# Mutating an antibody Fv against a bacterial putative pterin-4-alpha-carbinolamine dehydratase

The surface this Fv covers on the target, a bacterial putative pterin-4-alpha-carbinolamine dehydratase, spans a helix, the loop leading into it, and the end of another helix running into the acidic C-terminal tail. All structures and binding outcomes here come from computation, not experiment.

Target: MVGRRGQEGAMAADEDTIEPPHGWELTGDRLHRELEFADFTEAFAFMTRVAAEAERMDHHPDWSNSYNTVTIDLVSHDAGGLTSRDQALAEAINSLVDAPDDV

Starting Fv: VH: EVQLVQSGAEVKKPGASVKVSCKASGYTFTKSYMSWVRQAPGQRLEWMGYINPSSGETKYNEKFTGRVTITRDTSASTAYMELSSLRSEDTAVYYCARDKPSSAGSLSGVFDYWGQGTLVTVSS VL: DIQMTQSPSSLSASVGDRVTITCRASQDVYGLVNWYQQKPGKAPKLLLYYMGKLQSGVPSRFSGSGSGTDYTLTISSLQPEDFATYFCQQALVAPYTFGGGTKVEIK

This is the structural model for those sequences.
């Protein structure tokens, strides 16, 4: 979806047609998730691995970290809302943080 | 105690396939990713791929594209690795290794328990 | 793929010696380096993960440090059971890649 020839199309044009991936909450025009880890080392290791995926996908989260807590918002700023890039990044993040049997 | 017990050694001819099993015990099989790693004689360890044991979804090292298939049987708490179109350079010890679970249950890239290894010898 | 280069490839040491093994990644790995011990005919054993976190049951004489591309495993006082081959591994991104190993032998 992202990277179609020509103009970036509108995000999924209707929020009612987007089902957030497991573990994500649709809040306004963003996908939102909060995560808690055992300590800072685990939180930062997670963020570092997400950063590698985000760079590979050329799509980056709006996020923050406080000690063992990571807060993540996904939105496509160039499209003014959600696109398939946000869904793809959310799913990549799920692979890094969810237990295999939670999905 | 966590244990990963693998099937026994195999001798194969070039062009054949091999399927190695890895039976897990001492933890909930579906709560940790499982990787396969091989080591040719005198060589470094080489990651082959992993499986999500709950969903069956896999990721493979593209070096083995088209030749490796990782599967599992959740009722038997067993993972399998099949390598096809064997070549002499596939002679190696094949290990299953558990991806260390974190407090969040994430894929960690840390291999905390290993099977005993399965020697696969490919020779004419 | 991220390449991991270990040095030295082998070393000789005596019981009680301080041993240092280095691992260099082909790009920044941000501290996501694990260390394994392997004895002949045995599977690898995890020693340290994410640079300096000690795996349960591993003696505190093993420690890890580093940053960027350069990482070090240190054994503060070598014991008879520590004669083995040691491997680093990057955990940043698949394919996960391992160093070539450092064999620690009795002098």
């Amino acid at each position: 979806m992202v990277g179609r020839r020509g103009q970036e199309g509108a995000m999924a044009a209707d929020e009612d047609t987007i089902e957030p991936p497991h573990g994500w909450e649709l809040t306004g025009d963003r996908l939102h998730r909060e995560l808690e880890f055992a300590d800072f080392t685990e939180a930062f290791a997670f963020m570092t691995r997400v950063a590698a995926e985000a760079e590979r996908m050329d799509h980056h989260p709006d996020w923050s970290n406080s000690y063992n807590t990571v807060t993540i918002d996904l939105v496509s700023h160039d499209a003014g809302g959600l696109t398939s890039r946000d869904q793809a990044l959310a799913e990549a993040i799920n692979s890094l943080v969810d237990a295999p049997d939670d999905v | 105690e966590v244990q990963l017990v693998q099937s026994g050694a195999e001798v194969k001819k070039p062009g054949a396939s091999v399927k190695v099993s890895c039976k897990a015990s001492g933890y909930t099989f579906t709560k940790s990713y499982m990787s396969w790693v091989r080591q040719a004689p005198g060589q470094r360890l080489e990651w082959m791929g992993y499986i999500n044991p709950s969903s069956g979804e896999t990721k493979y090292n593209e070096k083995f594209t088209g030749r490796v298939t990782i599967t599992r049987d959740t009722s038997a708490s067993t993972a399998y690795m099949e390598l096809s179109s064997l070549r002499s350079e596939d002679t190696a010890v094949y290990y299953c290794a558990r991806d260390k679970p974190s407090s969040a249950g994430s894929l960690s890239g840390v291999f905390d328990y290993w099977g005993q290894g399965t020697l696969v010898t490919v020779s004419s | 793929d991220i390449q991991m280069t270990q040095s030295p490839s082998s070393l000789s040491a005596s019981v009680g010696d301080r041993v240092t093994i280095t691992c260099r990644a082909s790009q920044d790995v941000y501290g996501l380096v694990n260390w394994y011990q392997q004895k002949p005919g045995k599977a690898p054993k995890l020693l340290l993960y994410y640079m300096g976190k000690l795996q349960s049951g591993v003696p505190s004489r093993f420690s890890g440090s580093g940053s960027g591309t350069d990482y070090t495993l240190t054994i503060s006082s070598l014991q008879p059971e520590d004669f083995a081959t040691y491997f680093c591994q990057q955990a940043l991104v698949a394919p996960y890649t391992f160093g070539g190993g450092t064999k620690v032998e009795i002098k």

Numbering is sequential along each chain, not by an antibody scheme. Binder residues carry VH or VL; all others are the target's.

Initially, VL sits against the helix bearing Ala45, Thr48 and Arg49. CDR-H1 and CDR-H2 meet the tail at Pro100 and Asp101, while CDR-H3 reaches Phe37 and Arg49. Each round mutates the working design, the best so far.

## Round 1: VH G105Y and VL Y50F

VH Gly105 grazes the tail, and VL Tyr50 rests against Ala45. Together these mutations are predicted to weaken binding and are dropped. VH Tyr105 reaches Phe37 and Val97, and VL Phe50 keeps Ala45, but VH Ser103 loses its hold on Ala38, which may outweigh the added packing.

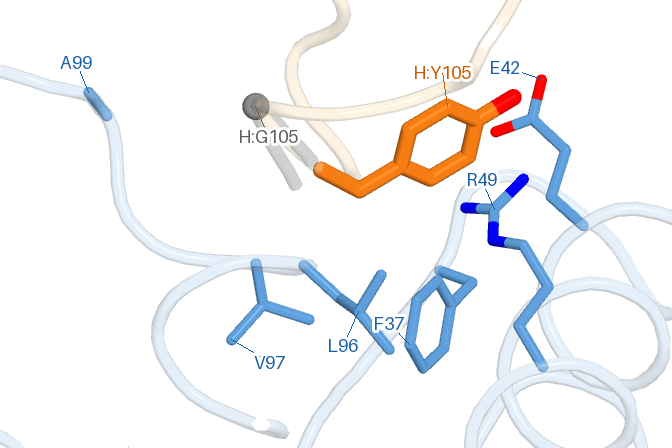
VH G105Y near Phe37 and Val97, with the old side chain gray, the new one orange and target residues blue. Throughout, dashed lines are the polar contacts of just the one model drawn; a bond that most other predictions lack is treated as absent in the text.

## Round 2: VH G109R and VL Y30F

VH Gly109 lightly contacts Arg49, and VL Tyr30 lies against Thr48. The pair is predicted to weaken binding sharply and is discarded. Neither new residue can be placed reliably, so crowding or repulsion between the added arginine and Arg49 is only a guess.

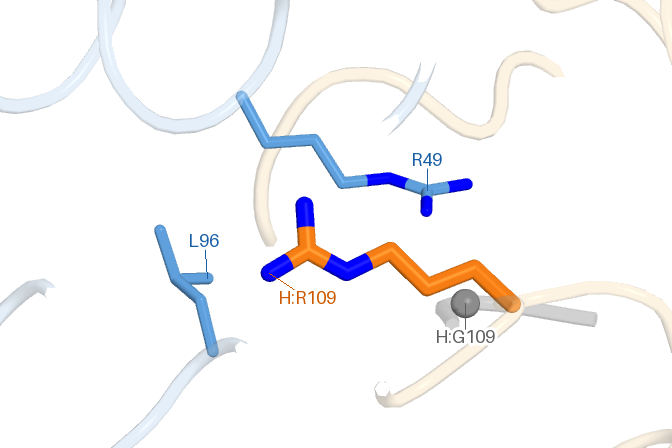
VH G109R with target Arg49 and Leu96.

## Round 3: VH S102Y and S108Y

VH Ser102 skims Glu42, while the VH Ser108 backbone hydrogen-bonds to Arg49. Predicted binding weakens, so the starting design stays. VH Tyr108 adds contacts with Ser95 and Leu96, but VH Tyr102 gains little. Hydrogen bonds from VH Ser103 to Ala38 and VH Leu107 to Arg49 disappear, suggesting that the rings disturb the loop.

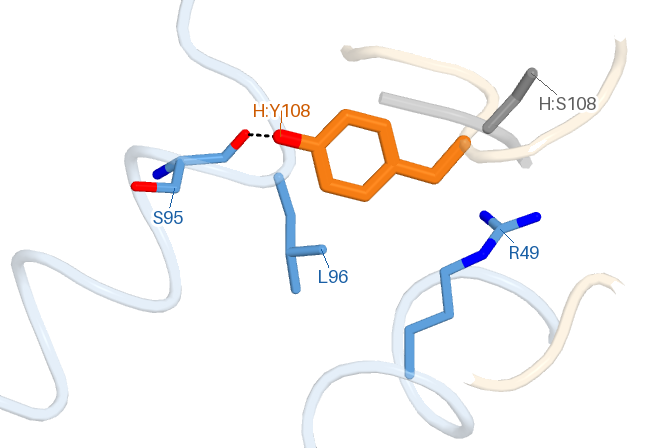
VH S108Y beside target Arg49, Ser95 and Leu96.

## Round 4: VL L32N

VL Leu32, in CDR-L1, sits against Ala45, Thr48 and Arg49. The mutation is predicted to strengthen binding and enters the working design. VL Asn32 hydrogen-bonds to Thr48, VL Tyr50 gains packing with Glu42 and VL Leu92 with Arg49, though some backbone bonds to Arg49 go. A small amide probably suits these polar helix residues better than leucine.

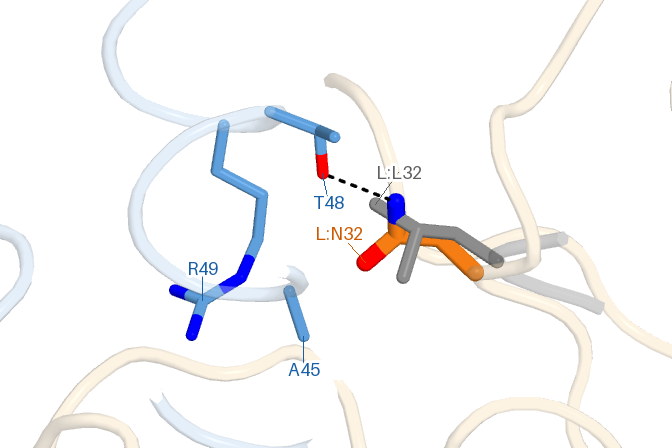
VL L32N facing target Ala45, Thr48 and Arg49.

## Round 5: VH A104G and G105W

VH Ala104 now only brushes Phe37, as VH Gly105 does Leu96 and Val97. The combination is predicted to strengthen binding, and both mutations carry forward. VH Trp105 lies against Phe37, Glu42, Ala45, Phe46 and Arg49 and hydrogen-bonds to Glu42, while VH Gly104 makes only light contact. Burying the indole is the likely gain, although neither mutation is tested alone.

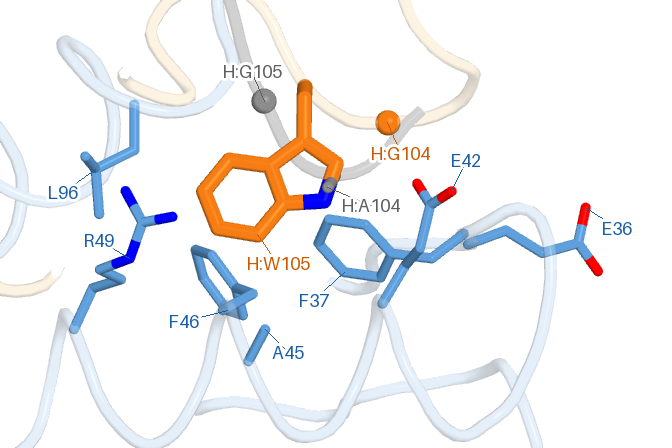
VH G105W and A104G with target Phe37, Glu42, Phe46 and Arg49.

## Round 6: VH Y33R and G104A

VH Tyr33, in CDR-H1, leans on Pro100, and VH Gly104 sits loosely near Phe37. This pair is predicted to strengthen binding and is kept, restoring alanine at VH 104. VH Arg33 forms a salt bridge with Asp98 and hydrogen-bonds to the Asn94 and Val97 backbones, while VH Ala104 meets Phe37.

The pose also shifts: VH Trp105 now lies between the Leu35 to Phe37 stretch and the tail, and VH Leu107 covers Phe37, Ala45, Phe46 and Arg49. A positive charge plausibly suits the acidic tail and the carbonyls at the helix end, but its share cannot be separated from the alanine's.

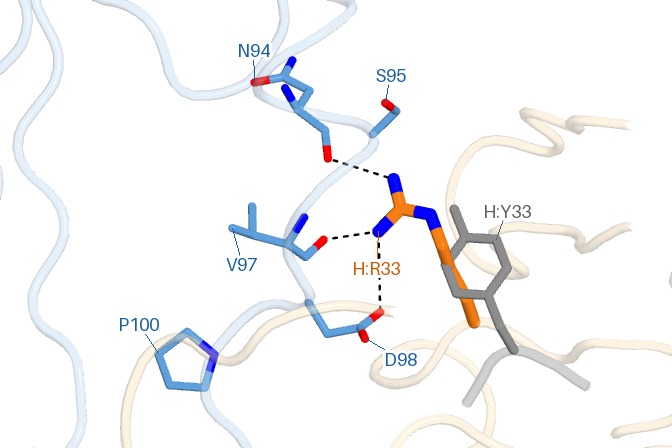
VH Y33R among target Asn94, Val97, Asp98 and Pro100.

## Round 7: VH S102L and L107I

VH Ser102 pairs backbone to backbone with Asp101, and VH Leu107 covers the patch around Phe37 and Phe46. Modelled binding weakens greatly, and neither mutation stays. VH Ile107 retains only Phe37, VH Leu102 moves to Glu42, and CDR-H1 loses tail contacts. Isoleucine branches closer to the backbone, so it may fit this patch poorly.

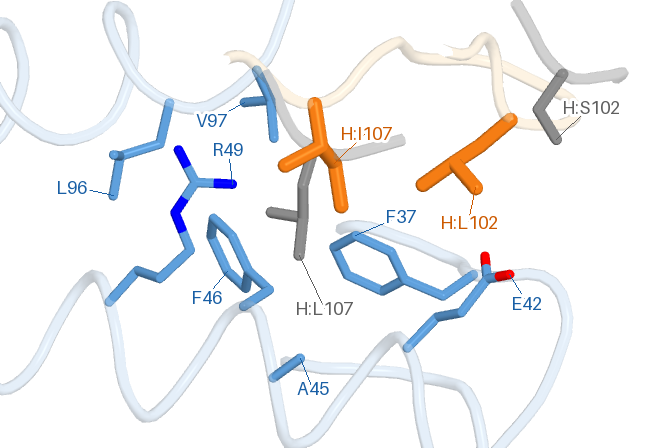
VH L107I and S102L with target Phe37, Glu42, Ala45 and Phe46.

## Round 8: VH D99N and A104L

VH Asp99 presses against Asp98 despite their like charges, and VH Ala104 contacts Phe37. The mutations are predicted to weaken binding substantially and are rejected. VH Asn99 has no lasting target contact, VH Leu104 leaves Phe37, and CDR-H1 loses bonds to the tail. Any relief of repulsion seems outweighed by a poorer loop fit.

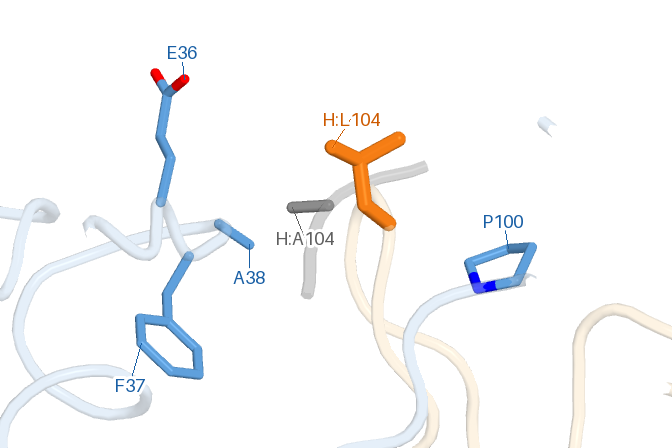
VH A104L near target Glu36, Phe37 and Ala38.

## Round 9: VL V93T

VL Val93, in CDR-L3, just reaches Ala52. Predicted binding is essentially unchanged, and valine stays. VL Thr93 makes the same glancing contact, probably too peripheral for a hydroxyl to matter.

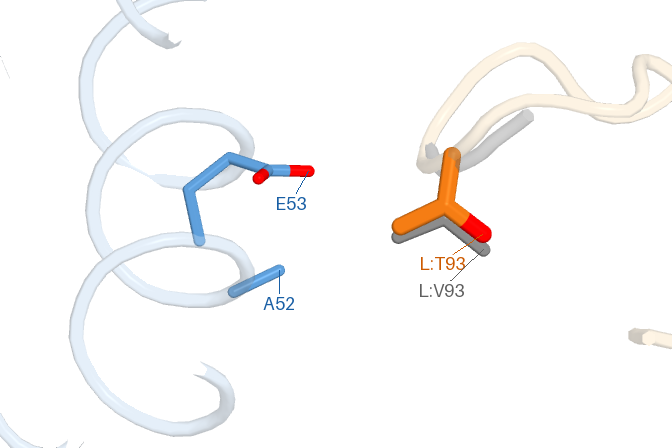
VL V93T beside target Ala52 and Glu53.

## Round 10: VH S32P and S108N

VH Ser32 grazes Asp98, and the VH Ser108 backbone bonds to Arg49 and Leu96. Computed binding holds about level, so the working design stands. VH Pro32 remains marginal, while VH Asn108 keeps those bonds, adds one to Ser95 and packs against Leu96. The new bond may merely repay the cost of removing water from the amide.

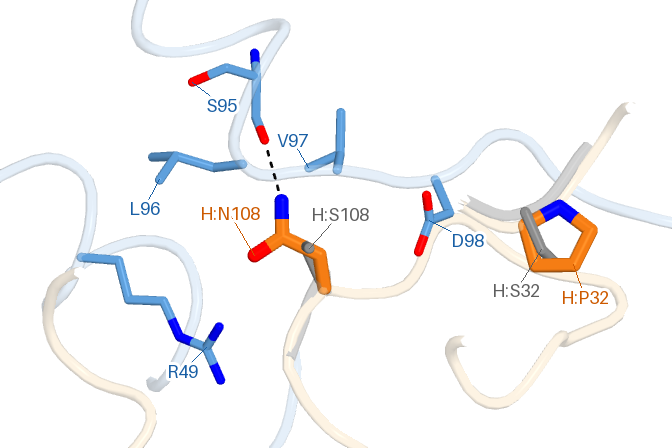
VH S108N and S32P with target Arg49, Ser95, Leu96 and Asp98.

## Round 11: VH A104P and W105S

VH Ala104 touches Phe37, and VH Trp105 spans Leu35 to Phe37 and Val97 to Pro100. These changes are predicted to weaken binding and are set aside. VH Ser105 holds Glu36 and Phe37 but loses the tail. VH Pro104 adds Glu36 and Pro100, apparently too little to replace the indole.

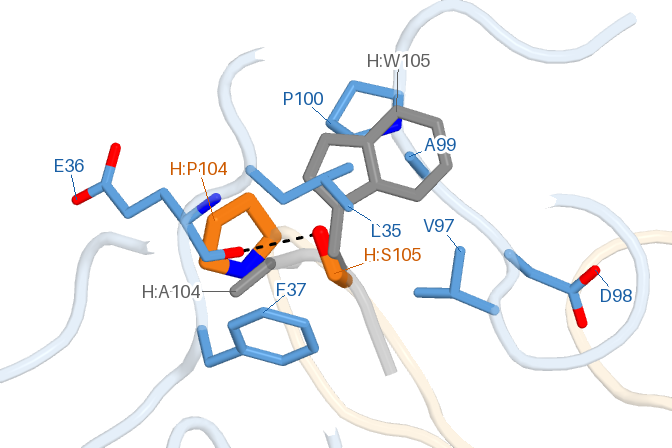
VH W105S and A104P with target Leu35 to Phe37 and Val97 to Pro100.

## Round 12: VH S103R and S106P

VH Ser103 sits loosely by the tail, and VH Ser106 shares a backbone hydrogen bond with Asp98. Much weaker binding is predicted, so both serines remain. VH Arg103 finds no salt bridge, VH Pro106 lies against Asp98 and Ala99, and VH Thr28 loses its bond to Asp101. These contacts hardly explain so large a drop; proline may strain the loop.

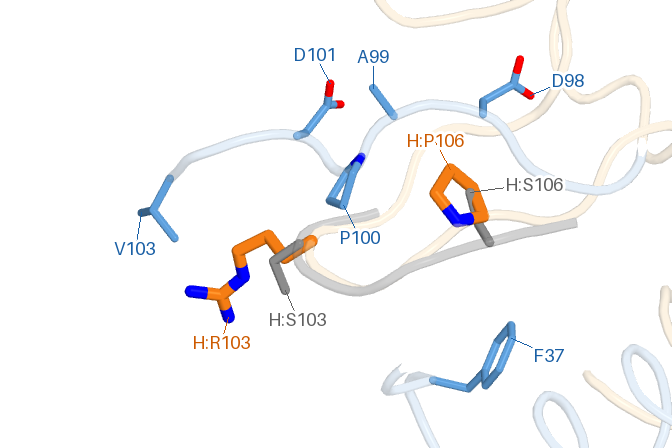
VH S106P and S103R along target Asp98 to Asp101.

## Round 13: VH D99I and S103K

VH Asp99 abuts Asp98, while VH Ser103 skims Pro100, Asp101 and Val103. The pair is predicted to weaken binding markedly and is dropped. Both new side chains make only faint contact, and CDR-H1 loses hydrogen bonds to Asp98, Pro100 and Asp101. Simply adding positive charge near the tail appears insufficient.

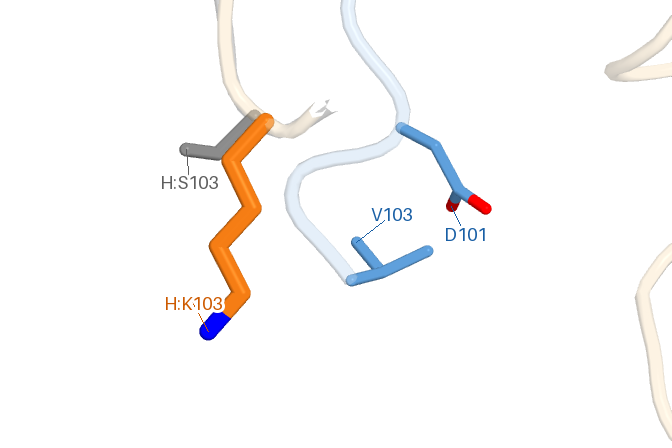
VH S103K near target Asp101 and Val103.

## Round 14: VH K31Y and D99G

VH Lys31 bonds to the Pro100 backbone and lies against Asp101; VH Asp99 contacts Asp98. Predicted binding weakens severely, and neither mutation is kept. The pose shifts, VH Tyr31 only brushes Pro100, VH Gly99 has no stable contact, and bonds to Asp101 break. Either mutation could be loosening the hold on the tail.

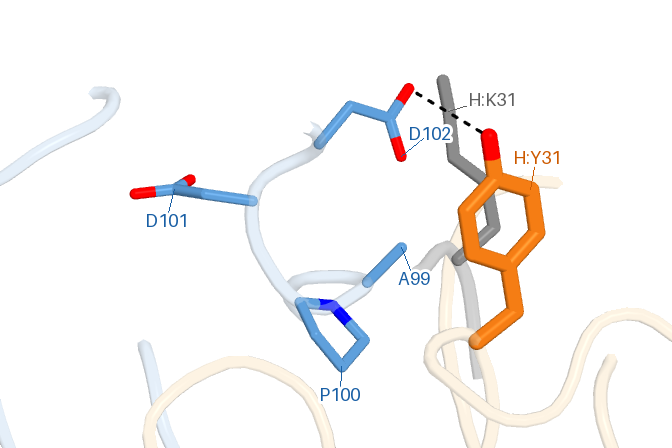
VH K31Y beside target Pro100, Asp101 and Asp102.

## Round 15: VH T28A and VL Y49W

VH Thr28 hydrogen-bonds to Asp101, and framework residue VL Tyr49 grazes Glu42. The mutations are predicted to weaken binding and are left out. VL Trp49 packs against Glu42 and VH Lys31 gains a salt bridge to Asp102, but VH Ala28 loses Asp101. Bonds to Pro100 and Ser95 also go, and the losses probably outweigh the gains.

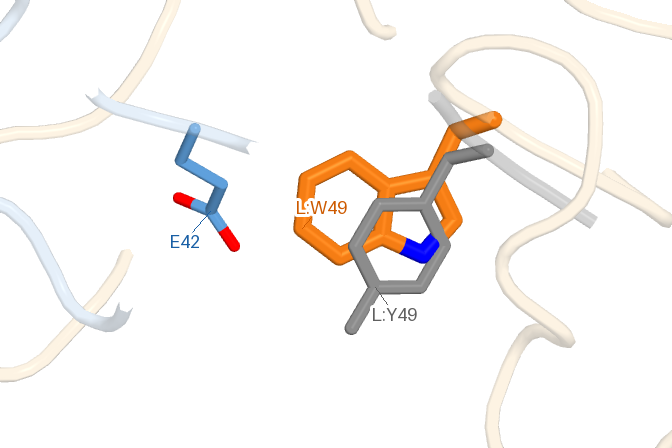
VL Y49W next to target Glu42.

## Round 16: VH T28S and S102N

VH Thr28 and the VH Ser102 backbone both hydrogen-bond to Asp101. Binding is predicted to weaken, leaving the working design unchanged. VH Asn102 preserves the backbone bond, but VH Ser28 scarcely reaches Asp101. Threonine's methyl group may help orient its hydroxyl, though the asparagine could also carry a cost.

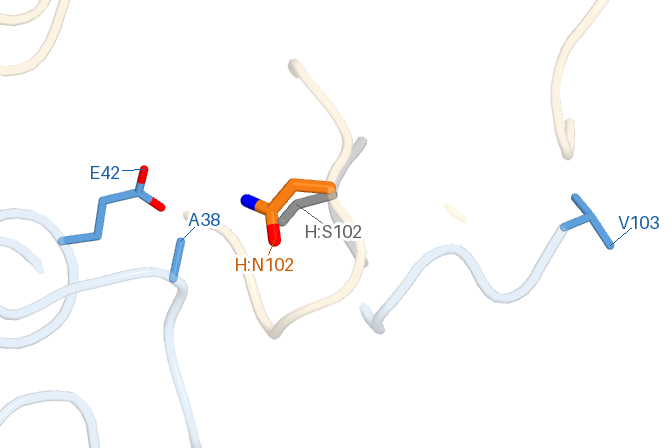
VH S102N with target Ala38, Glu42 and Val103.

## The design with VL L32N, VH Y33R and VH G105W

The best design overall comes from round 6 and is predicted to bind far more strongly than the start, with a confidently modelled interface.

Final Fv: VH: EVQLVQSGAEVKKPGASVKVSCKASGYTFTKSRMSWVRQAPGQRLEWMGYINPSSGETKYNEKFTGRVTITRDTSASTAYMELSSLRSEDTAVYYCARDKPSSAWSLSGVFDYWGQGTLVTVSS VL: DIQMTQSPSSLSASVGDRVTITCRASQDVYGNVNWYQQKPGKAPKLLLYYMGKLQSGVPSRFSGSGSGTDYTLTISSLQPEDFATYFCQQALVAPYTFGGGTKVEIK

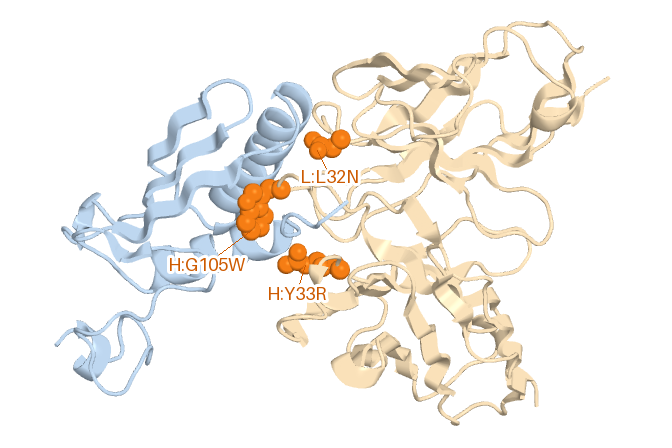
The whole final complex, with the target pale blue, the binder pale orange and side chains that differ from the start as orange spheres.

## What this target wants

Along the helix, the predictions favor a small polar residue at VL 32, where asparagine bonds to Thr48 and Arg49. This is the only gain traced to a single mutation. Nearby, VL Lys53, never varied, pairs with Asp39 and Glu42.

Around Phe37, they favor closely fitted hydrophobic side chains: alanine at VH 104, tryptophan at VH 105 and leucine at VH 107. At the tail, they favor well-placed polar partners: VH Arg33 for Asp98, VH Thr28 and VH Lys31 for Asp101 and Pro100, and backbone pairing through VH 102, 106 and 108.

The paired mutations argue against shrinking VH Trp105, isoleucine at VH 107, proline at VH 106, and positive charges at VH 103 or 109. They also caution against replacing VH Asp99: despite its like-charged neighbor, every variant lacking it is predicted to bind far more weakly, though each carries another mutation. Above all, the predictions favor keeping the CDR-H1 hydrogen bonds to the tail over trading them for packing elsewhere.